How can a small binding domain grip a helical surface that mixes charged, polar and nonpolar side chains? Covering the nonpolar parts sheds water, but any polar group buried along the way needs a new partner. That is the problem posed here by phosphoenolpyruvate--glycerone phosphotransferase from Bacillota, and the binder is a nanobody. All structures are computed, and every statement about binding rests on a prediction for the interface, not on a measurement.

Target sequence: MGFQLSSKDYAEYIKLAAAKIHENGDYVTALDSATGDGDHWSNINMGFEKLVEAIPELEAMNLFDEFKKIGMIMMSVIGGSSGVLYGSAYIGAAKVLKNRDIIENQDMCNILEAMLEAIMARGNAQPGFKTMIDSLHPAVECYKDCIAKGLSEKKTLSLVKSAAVDGAQSTAAMEAVRGRACYQSNKGIGHLDPGAVTMSYQIETLMDYIAARL

Starting nanobody: QVQLVESGGGLVQAGGSLRLSCAASRRTFGTYAMAWFRQAPGKEREFVAKIFTGGVLITYGDSVKGRFTISRDNAEYLVYLQMDSLKPEDTAVYYCAAGHGYSFDDSEDVFDYWGQGTQVTVSS

Here is the predicted structure of the unmutated complex.
Amino acid sequence: MGFQLSSKDYAEYIKLAAAKIHENGDYVTALDSATGDGDHWSNINMGFEKLVEAIPELEAMNLFDEFKKIGMIMMSVIGGSSGVLYGSAYIGAAKVLKNRDIIENQDMCNILEAMLEAIMARGNAQPGFKTMIDSLHPAVECYKDCIAKGLSEKKTLSLVKSAAVDGAQSTAAMEAVRGRACYQSNKGIGHLDPGAVTMSYQIETLMDYIAARL
Amino acid sequence: QVQLVESGGGLVQAGGSLRLSCAASRRTFGTYAMAWFRQAPGKEREFVAKIFTGGVLITYGDSVKGRFTISRDNAEYLVYLQMDSLKPEDTAVYYCAAGHGYSFDDSEDVFDYWGQGTQVTVSS
Repeated sequence: MGFQLSSKDYAEYIKLAAAKIHENGDYVTALDSATGDGDHWSNINMGFEKLVEAIPELEAMNLFDEFKKIGMIMMSVIGGSSGVLYGSAYIGAAKVLKNRDIIENQDMCNILEAMLEAIMARGNAQPGFKTMIDSLHPAVECYKDCIAKGLSEKKTLSLVKSAAVDGAQSTAAMEAVRGRACYQSNKGIGHLDPGAVTMSYQIETLMDYIAARL
Repeated sequence: QVQLVESGGGLVQAGGSLRLSCAASRRTFGTYAMAWFRQAPGKEREFVAKIFTGGVLITYGDSVKGRFTISRDNAEYLVYLQMDSLKPEDTAVYYCAAGHGYSFDDSEDVFDYWGQGTQVTVSS
């Protein structure tokens, strides 16, 4: 008997993720200004504000339709490549949820993996490129390992959270392959990738949300 | 090329503590997961602890959980192993190792670079 998340639970998580992103705006913008345009936070925050406005509609949907709607909102509202990548992630993850009324532990692992696969394919990017993937990939690898070892859900969620945060922190040592940073002489070394940081906020908030409901 | 040099080994009484250090000479140190292994006489090399590239995710071998602490200083290219509540069974040569970032396989085969080892002896 493990955790079970409904579409209403996922919509509640979205509200918490939006709050986490909103409250860290100055920090994320400072990271982005070191190596980029300084607009990553405002783009992501705008997308999450629109998701929060949609919560009454989202929570009334089944999980499959909810994830598709989240993906469509993010794709239409978040400018640039981030909108396409987050949109593709949620649309890809929706496929995991066909005929599912709840998200359980294995479903959550499959959702995150589908998101990773969609982002990698759409962005033509790989782990180590200094992007949002560098938070999500460690989380997915960790989740798969925890399930394979039969670890408790409580331990699994804690480790996956730590892997996402570790991955974001590791971007400071990476050379950028994409974006404005790859044209700097140091290719962004010494600076955290703001996209990896905002991805880690989402994963951290999700893991904490589920853990509080065990 | 990555060179790893361990230090801090020695003789200690049971119940005591030691701190091992591993110095790396490579600027890309922060892109490696760092681990400690140990090998007692007549035994196979045993996984002790790993700290991942970001310094947040850490795993331990079952025999050392709660007694040993791994940490890293990426700015100084150092990895530490704080060993507390030492037992005679902890007597071994301790090796520092470096490998690719987010492998959760703790076998020695996934680690590309190794130090020469430092002897730890715990007397009863």

Numbering runs sequentially along each chain, without an antibody scheme. Positions up to 124 here belong to the binder, and higher ones to the target. Each variant is compared with the parent, the best design so far.

## F to Y at position 104

The binder's F104, in CDR3, rests against the target's E141, C142 and D145. What happens when its ring gains a hydroxyl?

Result: Predicted binding is reduced, and F stays. Y104 keeps only C142 of those contacts and gains a backbone hydrogen bond with K149. Elsewhere, V56 leaves S162, and Y102 loses its bonds to the target's backbone. Accommodating the hydroxyl probably shifts the binder.

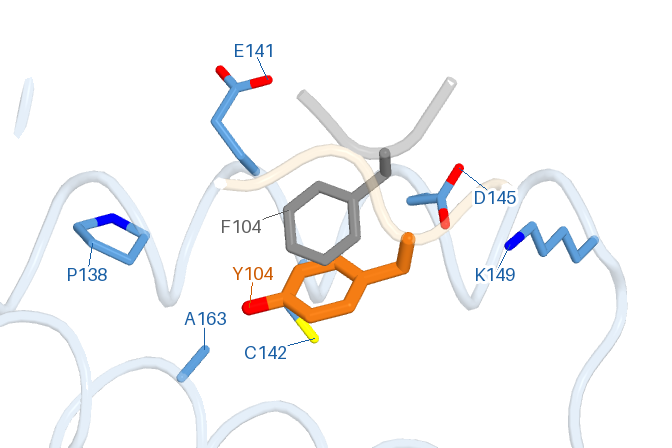
F to Y at position 104, with the old side chain gray, the new one orange and target residues, including E141, C142, D145 and K149, blue. Here and below, any dashes link polar atoms that lie close in one sampled model; the discussion ignores those that don't recur across predictions.

## Y to F at position 102

Y102, also in CDR3, lies against P138 and D166, and hydrogen-bonds to D166 and to the backbone of D166 and G167. What does removing its hydroxyl do?

Result: The swap is predicted to diminish binding, so Y is retained. F102 still touches P138 but makes none of the hydrogen bonds, suggesting that the hydroxyl helps fasten CDR3 to the helix.

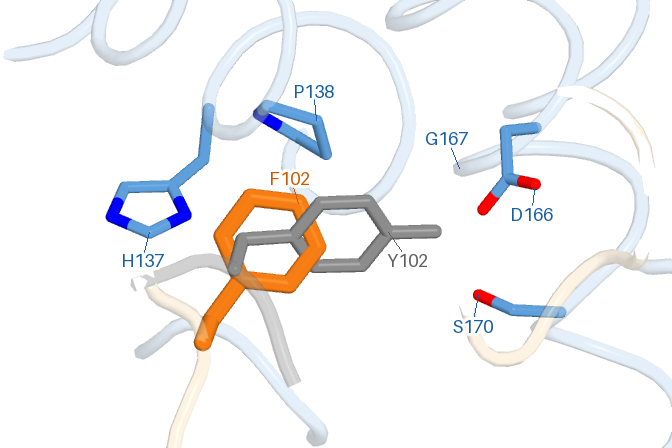
Y to F at position 102, beside the target's P138, D166 and G167.

## T to L at position 53

In CDR2, T53 only grazes D166 and S170. How does a larger, nonpolar side chain fare?

Result: Predicted affinity rises, and this variant becomes the parent. L53 settles against S170, its extra reach probably closing a gap that threonine leaves open.

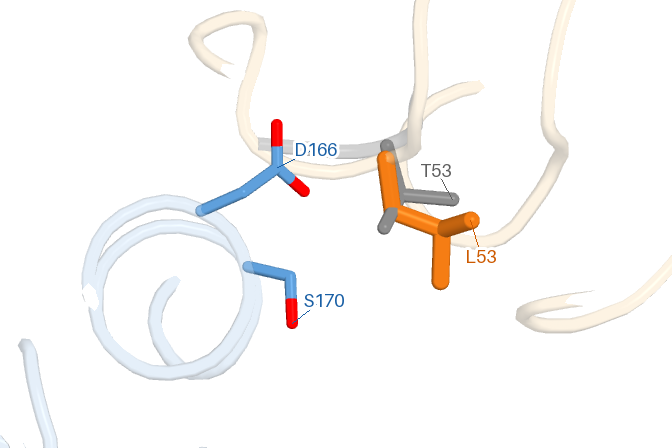
T to L at position 53, near the target's D166 and S170.

## I to K at position 58

I58, in CDR2, has no lasting contact with the target. Does a positive charge here matter?

Result: Predicted binding is essentially unchanged, and the parent keeps I. K58 finds no steady partner either, so it seems too remote to use the site's acidic residues.

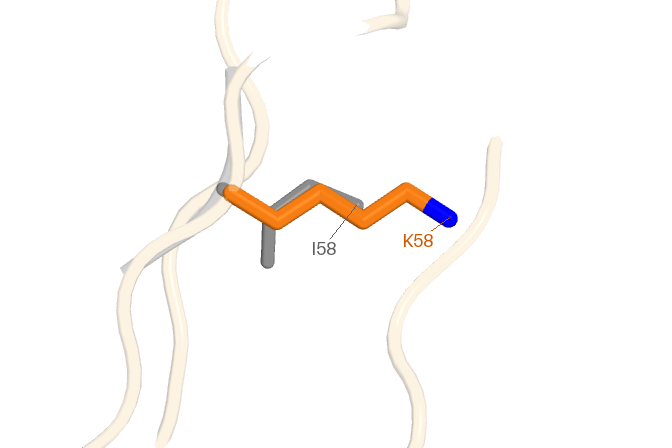
I to K at position 58, with no target residue close enough to be drawn.

## G to A at position 54

G54 hydrogen-bonds to D166 through its backbone. What follows from adding a methyl group?

Result: The calculation favors the swap, and it is carried forward. A54 keeps the bond and now nestles against D166, Q169 and S170. The methyl appears to fill a small space without disturbing the loop.

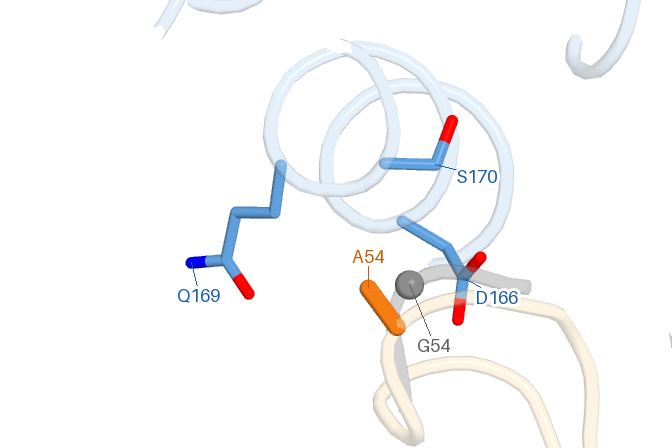
G to A at position 54, facing the target's D166, Q169 and S170.

## Y to S at position 102

In this parent, Y102 touches P138, D166 and G167 and hydrogen-bonds to the latter two. What about a hydroxyl on a short side chain?

Result: The swap is predicted to destabilize the complex severely and is dropped. No reliable binding pose emerges. Serine presumably can neither cover P138 nor reach tyrosine's polar partners.

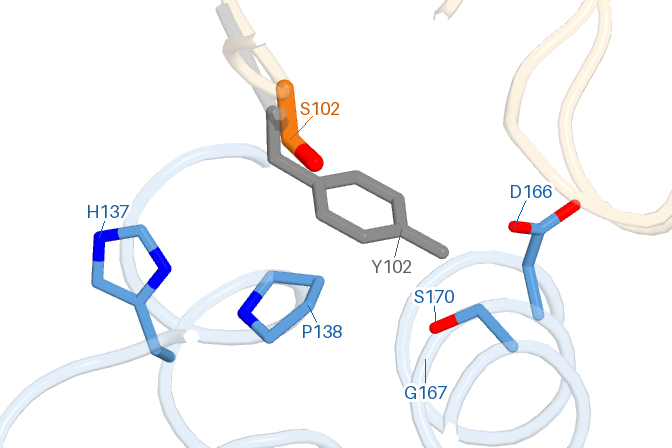
Y to S at position 102, laid onto the earlier design's pose near the target's P138, D166 and G167.

## G to Y at position 55

G55 makes a backbone hydrogen bond to D166. How does the loop respond to an aromatic ring here?

Result: Predicted affinity falls sharply, so G remains. The calculation cannot place this variant with confidence. The ring may crowd the helix, or the turn may need backbone angles that glycine adopts most easily.

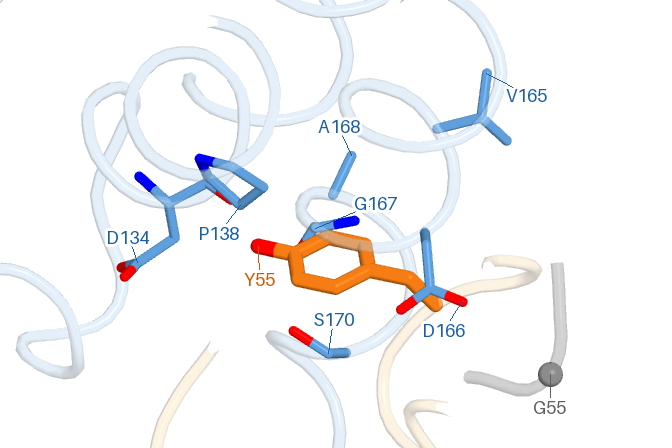
G to Y at position 55, laid onto the earlier design's pose near the target's V165, D166 and G167.

## F to H at position 52

F52, in CDR2, makes only glancing contact with D166. What does a smaller, polar ring change?

Result: The calculation strongly disfavors it, and F is kept. H52 likewise just brushes D166, but other contacts move. Y102 gains A163 while losing its bond to the D166 backbone, T31 leaves A173, and L57 no longer rests on D166. Phenylalanine may brace the binding loops.

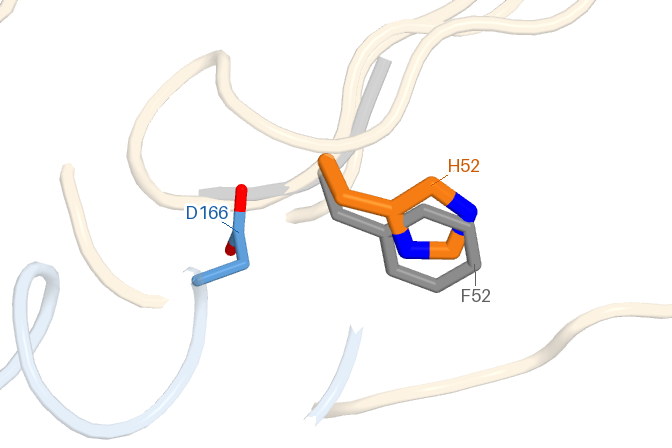
F to H at position 52, near the target's D166.

## L to V at position 57

L57 lies against S162, A163 and D166, and its backbone bonds to D166. What is the effect of a shorter branched side chain?

Result: Predicted binding is greatly reduced, leaving L in place. V57 preserves the other contacts but misses A163. Lost reach is a likely cause, and branching next to the backbone may also fit poorly.

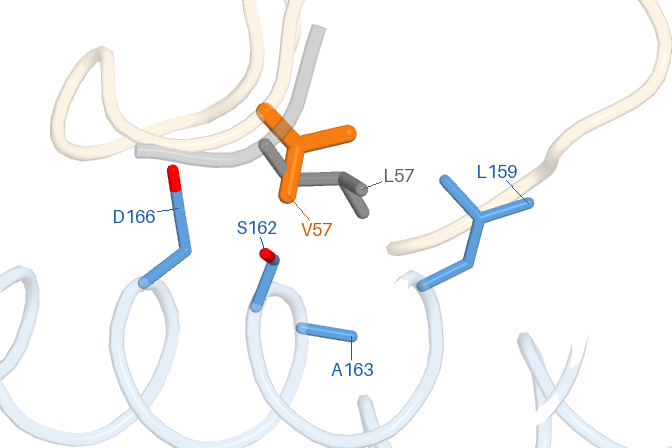
L to V at position 57, beside the target's S162, A163 and D166.

## Y to V at position 102

Y102 combines contact with P138 and hydrogen bonds to D166 and G167. How does a compact, nonpolar replacement compare?

Result: The swap is predicted to diminish binding drastically, with no trustworthy pose, and is set aside. Both V and S cost more than F, which suggests that the ring matters as well as the hydroxyl.

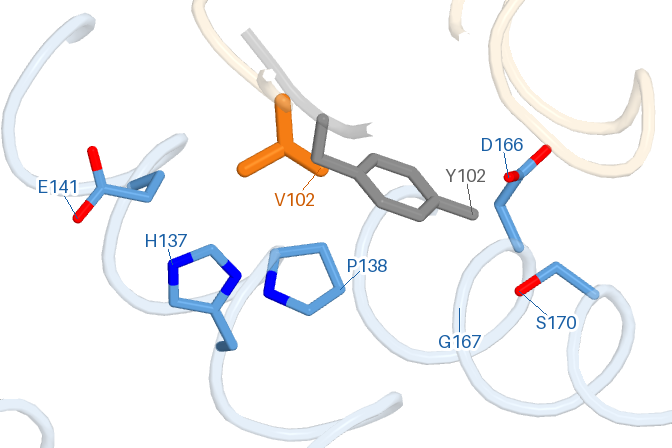
Y to V at position 102, with the target's P138, D166 and G167.

## G to V at position 99

G99, in CDR3, makes no steady contact with the target. What comes of giving it a branched side chain?

Result: The swap is predicted to stabilize the complex and joins the parent. V99 also stays clear of the target, although L57 now reaches L159. Valine may firm up the loops, but the contacts do not establish a cause.

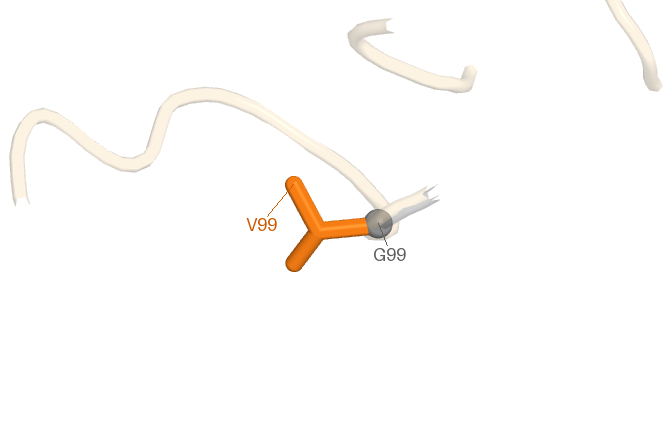
G to V at position 99, with no target residue near enough to be drawn.

## F to G at position 104

F104 covers E141, C142 and D145. What happens with no side chain at all?

Result: Predicted affinity falls steeply, and the parent stands. G104 merely skims D145 and K149. The binder's D106 gains a salt bridge to K149, which apparently cannot make up for the surface the ring buried.

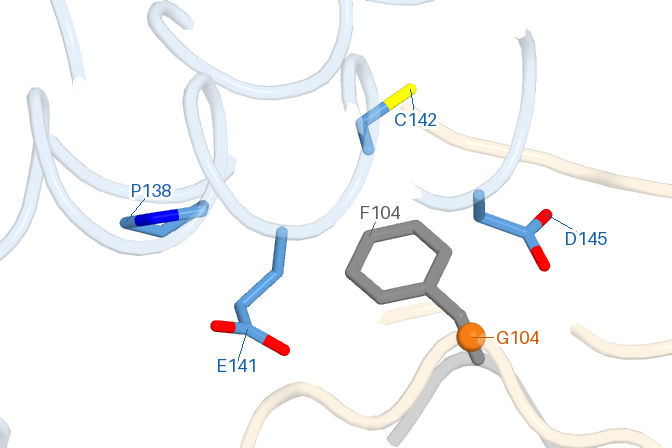
F to G at position 104, opposite the target's E141, C142 and D145.

## V to I at position 56

V56 sits against S162, V165 and D166, with a backbone bond to D166. Does one more carbon make a difference?

Result: Predicted binding stays about the same, so V is retained. I56 keeps every contact and adds Q169. There seems to be room here, but little reward for filling it.

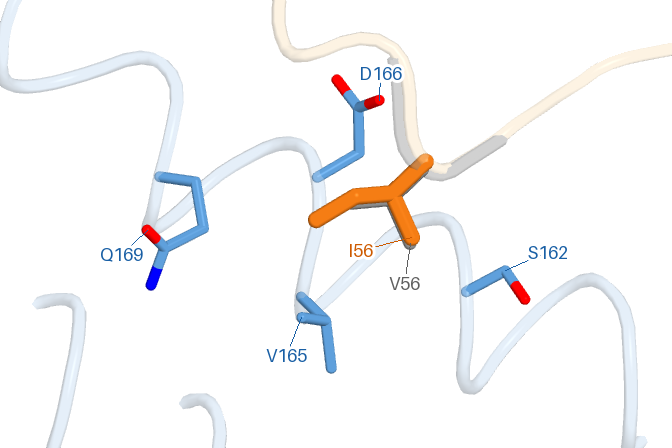
V to I at position 56, alongside the target's S162, V165, D166 and Q169.

## G to K at position 55

G55 meets the acidic D166 through a backbone hydrogen bond. How does a flexible, positive side chain behave here?

Result: This variant is heavily disfavored by the calculation and is discarded. As with tyrosine, no dependable pose is found. Two such different residues faring alike points to limited space or backbone geometry.

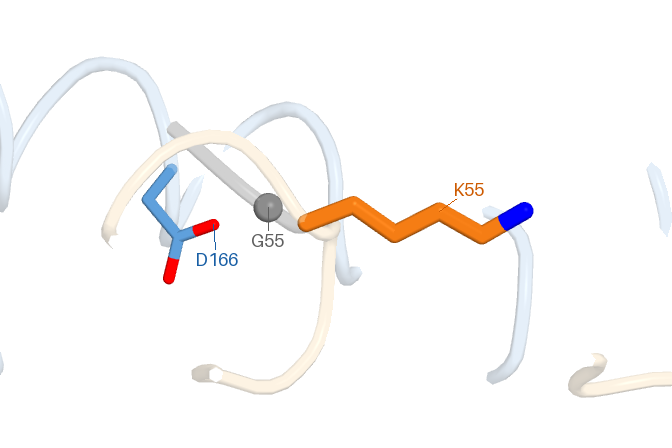
G to K at position 55, near the target's D166.

## L to H at position 53

L53 touches S170 and, in this parent, bonds to D166 through its backbone. What does a polar ring do in its place?

Result: Predicted binding is reduced, and L stays. H53 makes the same contacts, so they do not explain the difference. Leucine's advantage over both T and H may come from its nonpolar bulk.

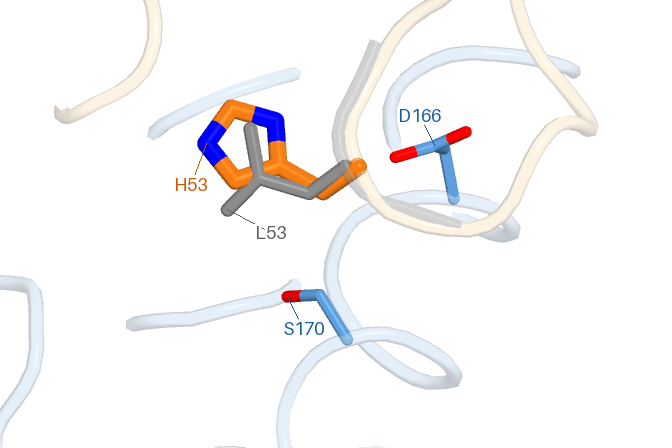
L to H at position 53, next to the target's D166 and S170.

## L to I at position 57

L57 now spans L159, S162, A163 and D166 and retains its backbone bond. What if the branch moves closer to the backbone?

Result: The swap is predicted to destabilize the complex and is not kept. I57 loses L159 but holds the rest. Unlike valine it reaches A163, which may explain its smaller penalty.

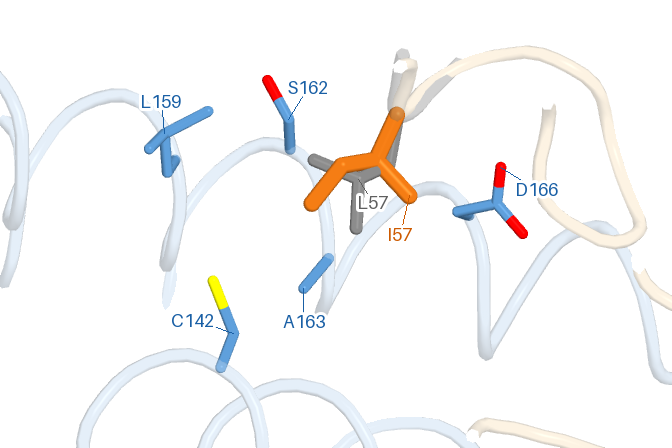
L to I at position 57, by the target's L159, S162, A163 and D166.

## The resulting design

The best design carries T to L at position 53, G to A at position 54 and G to V at position 99. Its predicted binding is greatly improved over the start, and its interface is modelled with confidence.

Final nanobody: QVQLVESGGGLVQAGGSLRLSCAASRRTFGTYAMAWFRQAPGKEREFVAKIFLAGVLITYGDSVKGRFTISRDNAEYLVYLQMDSLKPEDTAVYYCAAVHGYSFDDSEDVFDYWGQGTQVTVSS

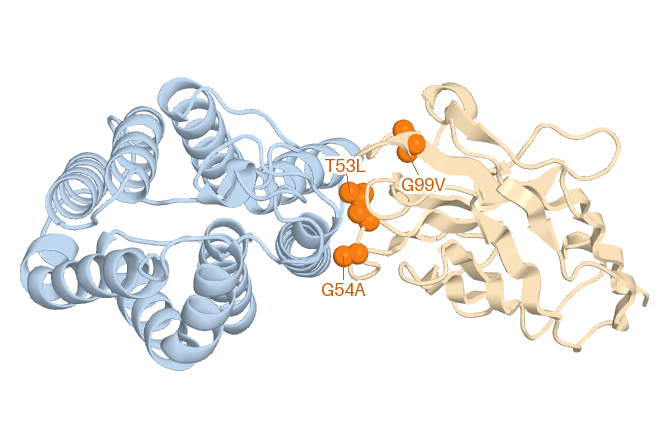
The whole final complex, with the target pale blue, the binder pale orange and side chains that differ from the start as orange spheres.

## What does this target want from a binder?

The predictions favor an interface centered on the target's D166, hydrogen-bonded by the backbone of binder positions 53 to 57. Along that stretch they favor nonpolar leucine at 53, small alanine at 54, glycine at 55, valine or isoleucine at 56, and leucine at 57 to reach L159 and A163.

In CDR3, they favor tyrosine at 102, its ring on P138 and its hydroxyl bonding around D166, G167 and S170, and phenylalanine at 104 over E141, C142 and D145. T31 in CDR1 adds a contact with A173. Phenylalanine at 52 and valine at 99 appear to help indirectly, while 58 tolerates lysine.

The calculations advise against bulk at 55, histidine at 52 or 53, branching next to the backbone at 57, losing the ring or hydroxyl at 102, and removing the ring or adding a hydroxyl at 104.